# Substitutions in a minibinder against CcmA

The target was the cytochrome c biogenesis heme-transporting ATPase CcmA from Burkholderiaceae.

Target sequence: MIAVNLLNSFYYLVTLILNDAAMLNTLCLQSVSCIRGGKTLFSNLNLKIKSGTILRISGDNGSGKSSLLRILCGLLAPQSGEVIWGDQAINKDRDQFHSELIYLGHIPALKADFTALENLISLALLGGQVITAKEALQALTTAGLADQAHRVVRTLSQGQKQRIALARLRLPQPKPLWILDEPFNALDQKSNQLLQSLLVEHVQHDGIVALSSHQTLSMYDDPQVVRLEL

Starting binder: LRRYMRGKPSSLEDAYRRMAGIARDALEIVRGSIGYGAQFRRASPEEREELRRKKARANRILREMLAAVERRLEEERRKN

Modelled complex:
């Protein structure tokens, strides 16, 4: 009698609290298949990841890791199946979906004749963010690029170029979905650790990260990391 | 959450055990939100800050509720 009343009252109170909770984001693959060059890279792939998750995509070169990341961000259509963001297939409003994500491919998409600072401001604007030079400089400084902020990108090392591209993740008002193809490449140990901390912090604030990497990383021991082997 | 409501609890300890499970699952739901979806994207800066405050309040309240239930559960286990 008392036990039933306690349980029922507690359940009701929790449901009221959750009705005020922030909406959750989910990224789903429903029966997704990918064929490239006549070869099936994967088929009937089902996956549901929610806010607070890092998805680690593992597999040999040629297993389809980059193709899967491009499917997740809507840059590559799957052979069959669909990608659902929240409660909607991404194809129903692609501009809305793309406004909620950052995709970083394995090659930085930087304008060689622009400075690091100009690149970051320009990339933010193209992604729908208007940022100040002060905000952009702060992101570059945190990425260890304060001294290179005003240098033209063609004069920078591969590691410096990679860190400029990654500075997009440090801008204010972060997008919830981060899709990162080999984001640790060309990073020294310090930058590697800083990126790992950034990714963990993002999912601690209920972000979603999907990434591929060949490296063994200490963050993989975190229970927020879910592995998908291709 | 509803999985914990199946059948009548067999004891006060069982009721507290289920309540702890409900609170833990609810905390997972609150923790899992980012950007607040379509509501956040459409919101003014003021509305976005209000949504952030609601998430933080829900998290704080649920943590306090879980802690209280865990204390009661431990007390019941010592009796049994």
């Amino acid at each position: 009698m008392i036990a039933v009343n306690l349980l029922n009252s507690f359940y009701y109170l929790v449901t009221l609290i959750l009705n005020d909770a922030a909406m959750l984001n989910t990224l789903c693959l429903q029966s997704v298949s990918c064929i490239r060059g006549g070869k099936t890279l994967f088929s009937n792939l089902n996956l549901k990841i929610k806010s607070g998750t890092i998805l680690r995509i593992s597999g040999d070169n040629g297993s389809g890791k980059s193709s899967l990341l491009r499917i997740l961000c809507g840059l590559l259509a799957p052979q069959s199946g669909e990608v659902i963001w929240g409660d909607q297939a991404i194809n129903k409003d692609r501009d809305q979906f793309h406004s909620e994500l950052i995709y970083l491919g394995h090659i930085p998409a930087l304008k060689a004749d622009f400075t690091a600072l100009e690149n970051l401001i320009s990339l933010a604007l193209l992604g729908g963010q208007v940022i100040t030079a002060k905000e952009a400089l702060q992101a570059l400084t945190t990425a260890g690029l304060a001294d290179q902020a005003h240098r033209v990108v063609r004069t920078l090392s591969q590691g410096q170029k990679q860190r400029i591209a990654l500075a997009r993740l440090r801008l204010p008002q972060p997008k919830p979905l981060w899709i990162l193809d080999e984001p640790f490449n060309a990073l020294d140990q310090k930058s590697n650790q800083l990126l790992q901390s950034l990714l963990v912090e993002h999912v601690q604030h209920d972000g979603i990260v999907a990434l591929s990497s060949h490296q063994t990383l200490s963050m993989y021991d975190d229970p927020q990391v879910v592995r998908l082997e291709l | 959450l509803r999985r914990y409501m199946r059948g009548k609890p067999s004891s006060l300890e069982d009721a507290y055990r289920r309540m702890a499970g409900i609170a833990r699952d609810a905390l997972e739901i609150v923790r899992g939100s980012i950007g607040y979806g379509a509501q956040f994207r459409r919101a003014s800066p003021e509305e976005r800050e209000e949504l952030r405050r609601k998430k933080a309040r829900a998290n704080r309240i649920l943590r306090e509720m879980l802690a209280a239930v865990e204390r009661r559960l431990e007390e019941e286990r010592r009796k049994n």

All structures and effects on binding described here were predicted by a model, not measured.

## Mutant 1: G35->Q

The model suggested that G35->Q greatly enhanced recognition of the target. Glycine at this spot in the binder's second helix had made no lasting contact. Glutamine lay against target M23 and N25 and hydrogen-bonded to N25, while nearby binder S33 gained a hydrogen bond to target D206. A long side chain with an amide tip probably suited this partly polar patch. The mutant became the working design.

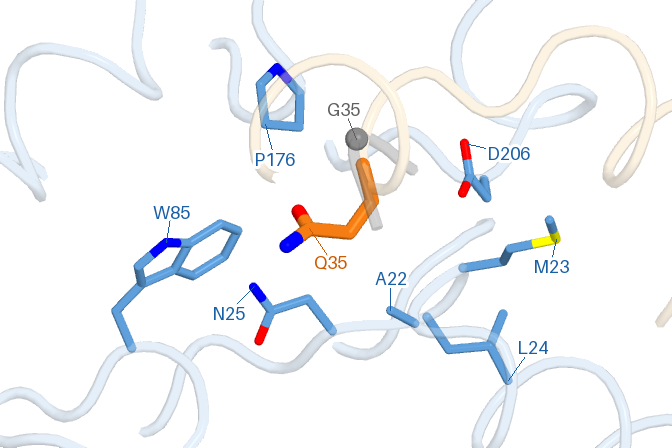
G35->Q near target M23, N25 and D206, with the old residue in gray, the new one in orange and target residues in blue. Here and below, any dashes link polar atoms that lie close in one sampled model; the discussion ignores those that don't recur across predictions.

## Mutant 2: S33->D and A58->G

Introducing S33->D and A58->G gave much looser predicted binding. The binder's loop serine had touched target M23 and hydrogen-bonded to D206, and aspartate kept neither contact. Position 58, in the third helix, only grazed target I17 and A21 before and after. Charge repulsion from D206 or a helix weakened by glycine could each have been responsible. Both substitutions were dropped.

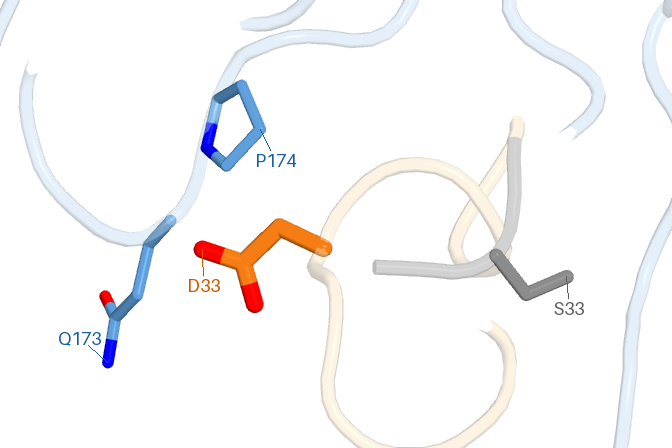
S33->D with target Q173 and P174, the old binder overlaid on the new pose.

## Mutant 3: G32->T

G32->T likely made a looser binder than the working design. At the end of the binder's first helix, glycine and threonine both merely brushed target H205, so the contacts offered no explanation. Glycine stayed.

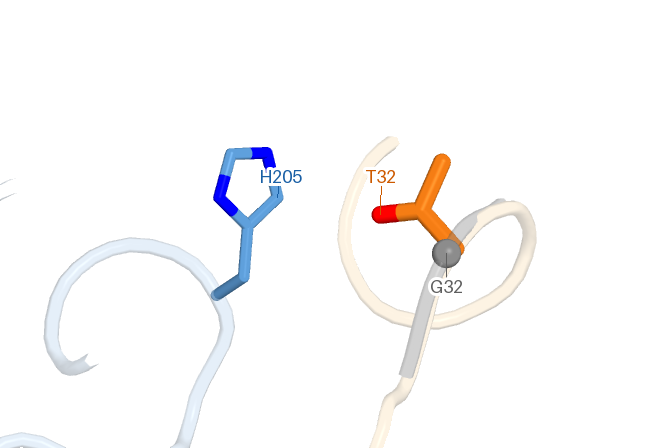
G32->T beside target H205.

## Mutant 4: I22->V and R42->G

Given I22->V and R42->G, predicted binding dropped sharply. In the binder's first helix, valine still met target F10, Y11 and V14, as isoleucine had. In the second, glycine gave up arginine's contact with target Q96 and its salt bridge to E100. The pose shifted, and binder I34 left target P174 and P176. The lost arginine was the more obvious suspect, but this pair could not establish that. Neither was kept.

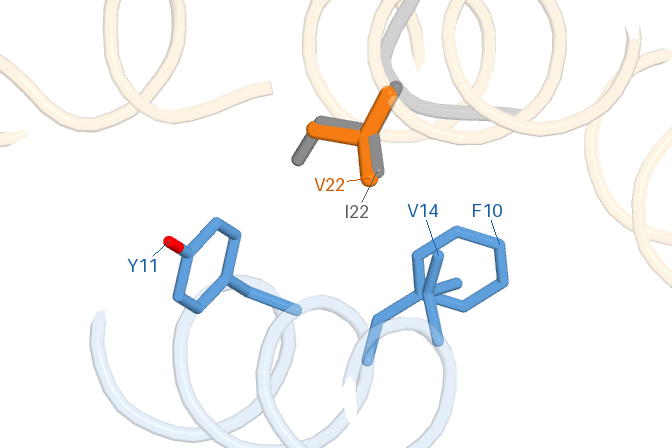
I22->V among target F10, Y11 and V14, with the old binder superimposed on the new pose.

## Mutant 5: I29->T and I34->V

With I29->T and I34->V, the modelled association was stronger than in the working design. Threonine in the binder's first helix kept isoleucine's contacts with target L18 and D206, reached M23 and added a hydrogen bond to D206. A hydroxyl plausibly suited that acidic neighbor better than a hydrocarbon did.

In the second helix, the smaller V34 let go of target P174 and K175 but stayed against P176, H202 and H205, and its backbone hydrogen bond moved from D206 to the H205 backbone. Binder S33 traded D206 for the M23 backbone, and binder Q35 gained a hydrogen bond to target S51. Both substitutions entered the working design, with their separate contributions unknown.

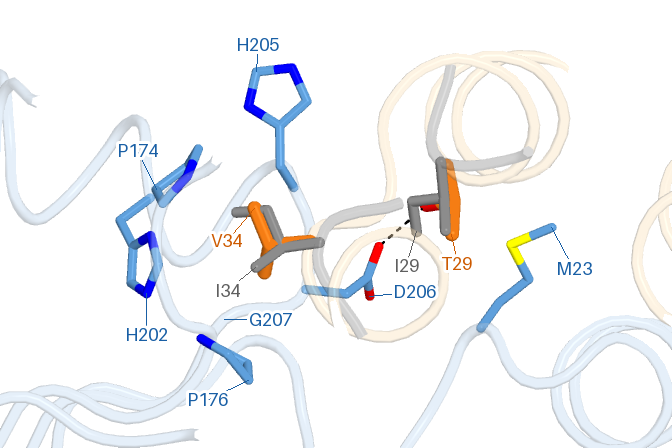
I29->T and I34->V near target M23, P176, H202, H205 and D206.

## Mutant 6: G32->T with T29 and V34 present

The model suggested that G32->T now enhanced recognition. Where glycine had only skimmed target H205, threonine rested against it. The same substitution had been unfavorable earlier, so T29 and V34 had perhaps repositioned this stretch enough for the side chain to reach. T32 was carried forward.

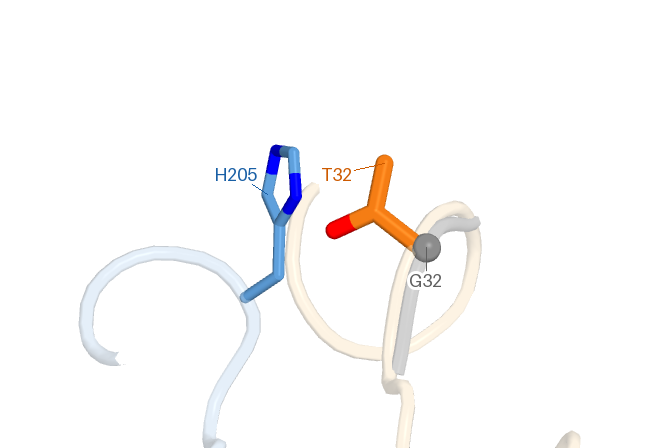
G32->T next to target H205.

## Mutant 7: E49->R

When E49->R was introduced, predicted binding held about steady. Neither side chain at this position in the binder's third helix made a consistent target contact, which probably explained why reversing the charge mattered so little. E49 was retained.

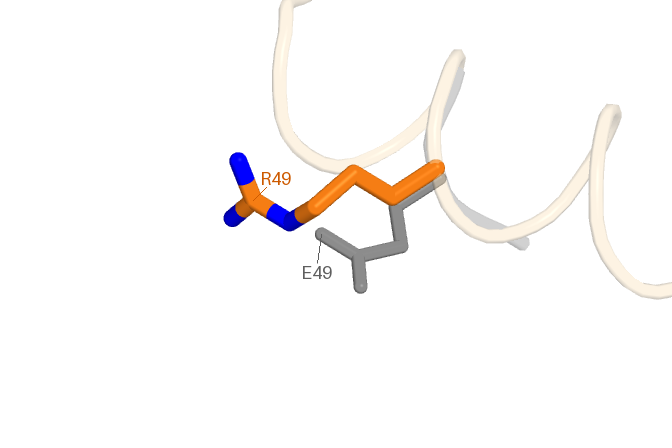
E49->R, with no target residue close enough to show.

## Mutant 8: R42->Q

R42->Q likely made a far looser binder. Arginine had lain against target Q96 and formed a salt bridge with E100, whereas glutamine only hydrogen-bonded to S99. Binder R41 also lost its hydrogen bond to the target P174 backbone. This single substitution isolated position 42 and suggested that a neutral polar group could not replace the long, positive side chain. Arginine stayed.

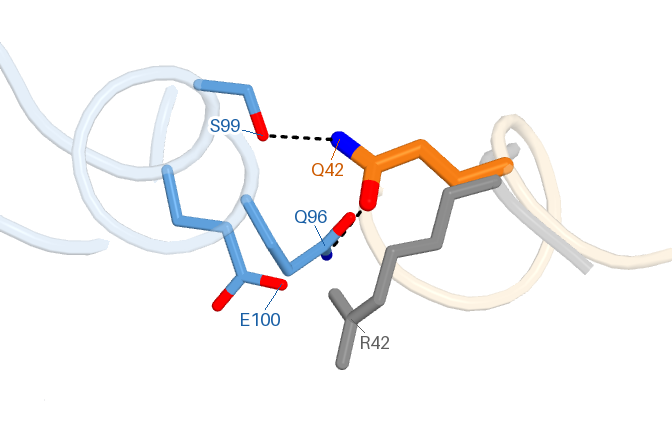
R42->Q near target Q96, S99 and E100.

## Mutant 9: V69->I

Given V69->I, computed binding stayed roughly level. Both residues, in the binder's third helix, leaned on target F10. The extra carbon found no new partner, so V69 remained.

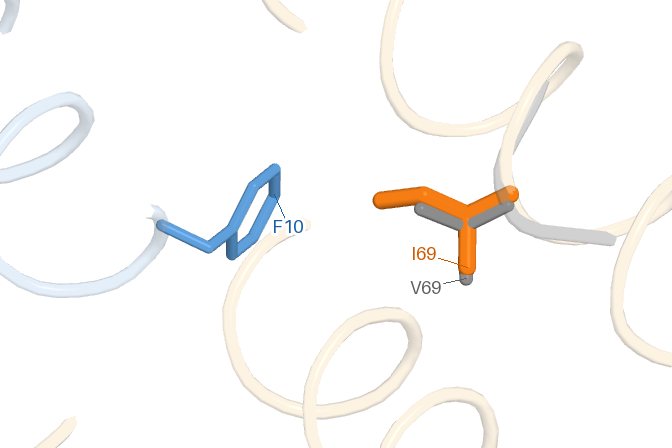
V69->I beside target F10.

## Mutant 10: L1->Q and R42->Y

In the mutant with L1->Q and R42->Y, the predicted association was much weaker. The binder's N-terminal leucine had covered hydrophobic target Y11, V14 and L18, and polar glutamine held none of them. Tyrosine touched target S99 in place of Q96 and could not form the E100 salt bridge. The pose moved, and binder T29 and V30 came off target M23. This fitted the earlier R42 results, although L1->Q may have contributed. Both were discarded.

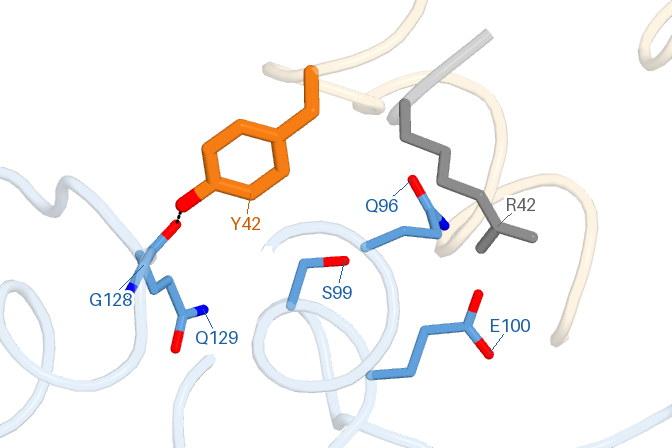
R42->Y with target Q96, S99, E100, G128 and Q129.

## Mutant 11: Q35->A

The model suggested that Q35->A hindered recognition. By now binder Q35 touched target M23, L24, N25 and P176 and hydrogen-bonded to S51 and the D206 backbone. Alanine reached only L24. Like the original glycine, it apparently lacked the length and polar tip to span this site. Q35 was kept.

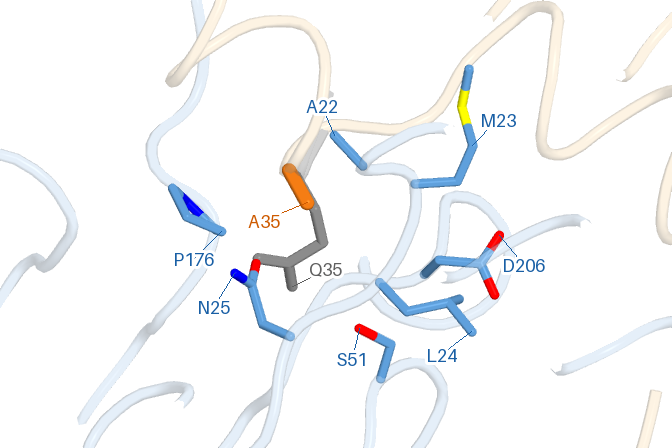
Q35->A amid target M23, L24, N25, S51, P176 and D206.

## Mutant 12: G37->R and A67->E

Introducing G37->R and A67->E left predicted binding about the same. Neither original residue had a regular target partner. Arginine in the binder's second helix only grazed target P174 and H205, and glutamate in the third engaged nothing. Neither was adopted.

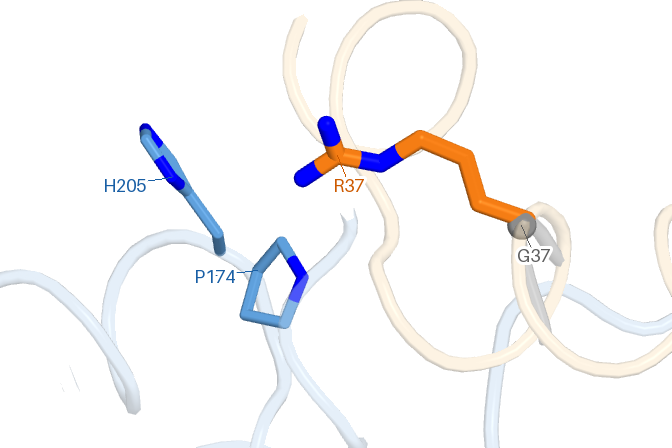
G37->R near target P174 and H205.

## Mutant 13: R41->L

R41->L likely made a looser binder. From the binder's second helix, arginine had touched target Q173 and hydrogen-bonded to the backbones of Q173 and P174. Leucine kept the touch but had no side-chain donor for those bonds. New contacts elsewhere, including binder R3 with target P223, apparently did not compensate. R41 stayed.

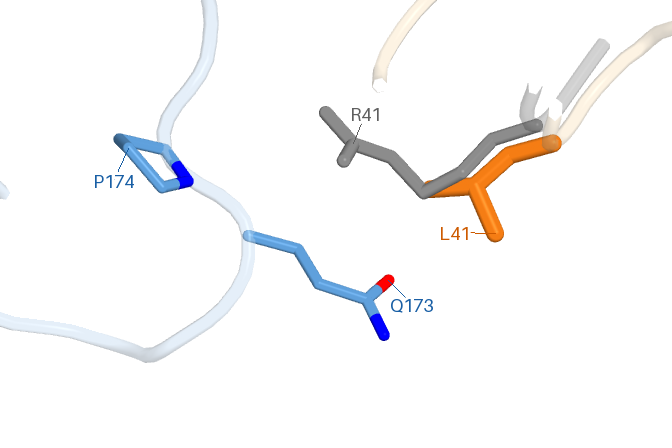
R41->L beside target Q173 and P174.

## Mutant 14: A23->S

Given A23->S, predicted binding fell steeply. Alanine in the binder's first helix had sat against target F10. The model could not place the mutant reliably, so no new contacts could be read. A hydroxyl may have been costly in this hydrophobic spot, and serine also favors helices less than alanine. The substitution was rejected.

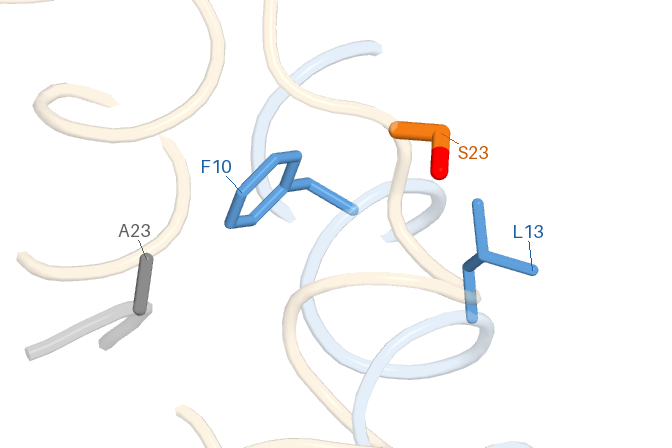
A23->S near target F10 and L13, with the mutant overlaid on the earlier design's pose.

## Mutant 15: K8->E and Q39->R

With K8->E and Q39->R, the modelled association was stronger than in the working design. Glutamate in the binder's N-terminal loop touched target V4, as lysine had. Arginine in the second helix settled against target A22, which glutamine had hardly reached. Elsewhere, binder K54 gained a salt bridge to target D20, while binder Y36 stopped packing against A22. The gain may have been partly indirect and could not be assigned to either substitution. Both were kept.

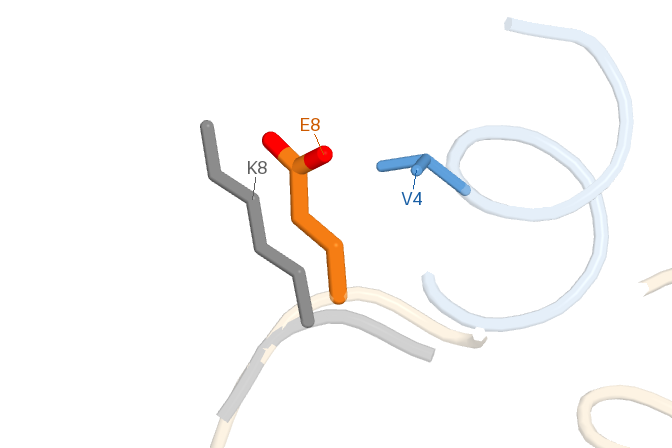
K8->E next to target V4.

## The resulting design

Mutant 15 was the best overall, carrying K8->E, I29->T, G32->T, I34->V, G35->Q and Q39->R. It was predicted to bind far better than the starting binder, with a confidently modelled interface.

Final sequence: LRRYMRGEPSSLEDAYRRMAGIARDALETVRTSVQYGARFRRASPEEREELRRKKARANRILREMLAAVERRLEEERRKN

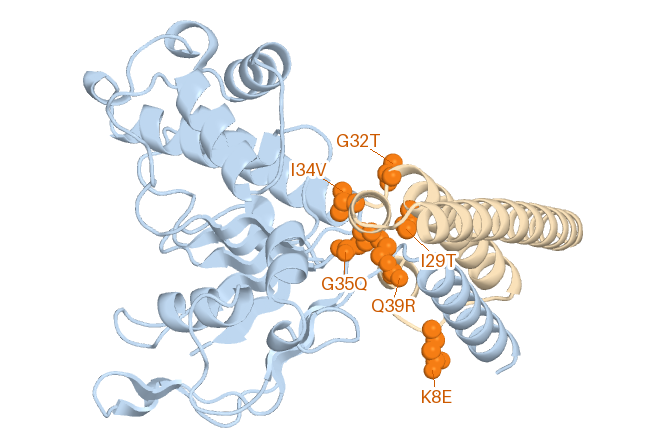
The final complex, with the target in pale blue, the binder in pale orange and the side chains that differ from the start as orange spheres.

## What this target wants from a binder

The predictions favored a hydrophobic face against the target's N-terminal helix, especially L7, F10, Y11, V14, I17 and L18. Binder L1, M5, M19, I22, A23, L62, M65 and V69 supplied much of it, though few were tested alone. Position 23 preferred alanine to serine, while 69 accepted valine or isoleucine.

Around target M23, S51, H205 and D206, they favored hydrogen bonding with a close fit. Binder Q35 had the clearest support, T29 and V34 helped as a pair, and T32 helped only once that pair was present. Two binder arginines were also preferred: R41 for the target backbone at Q173 and P174, and R42 for target E100.

The changes to avoid, by these predictions, were removing either arginine, shortening Q35 and putting serine at 23. D33, G58, V22 and Q1 appeared only in unfavorable pairs, so they remained suspects. Adding or reversing charge at positions with little target contact (37, 49 and 67) brought no predicted benefit.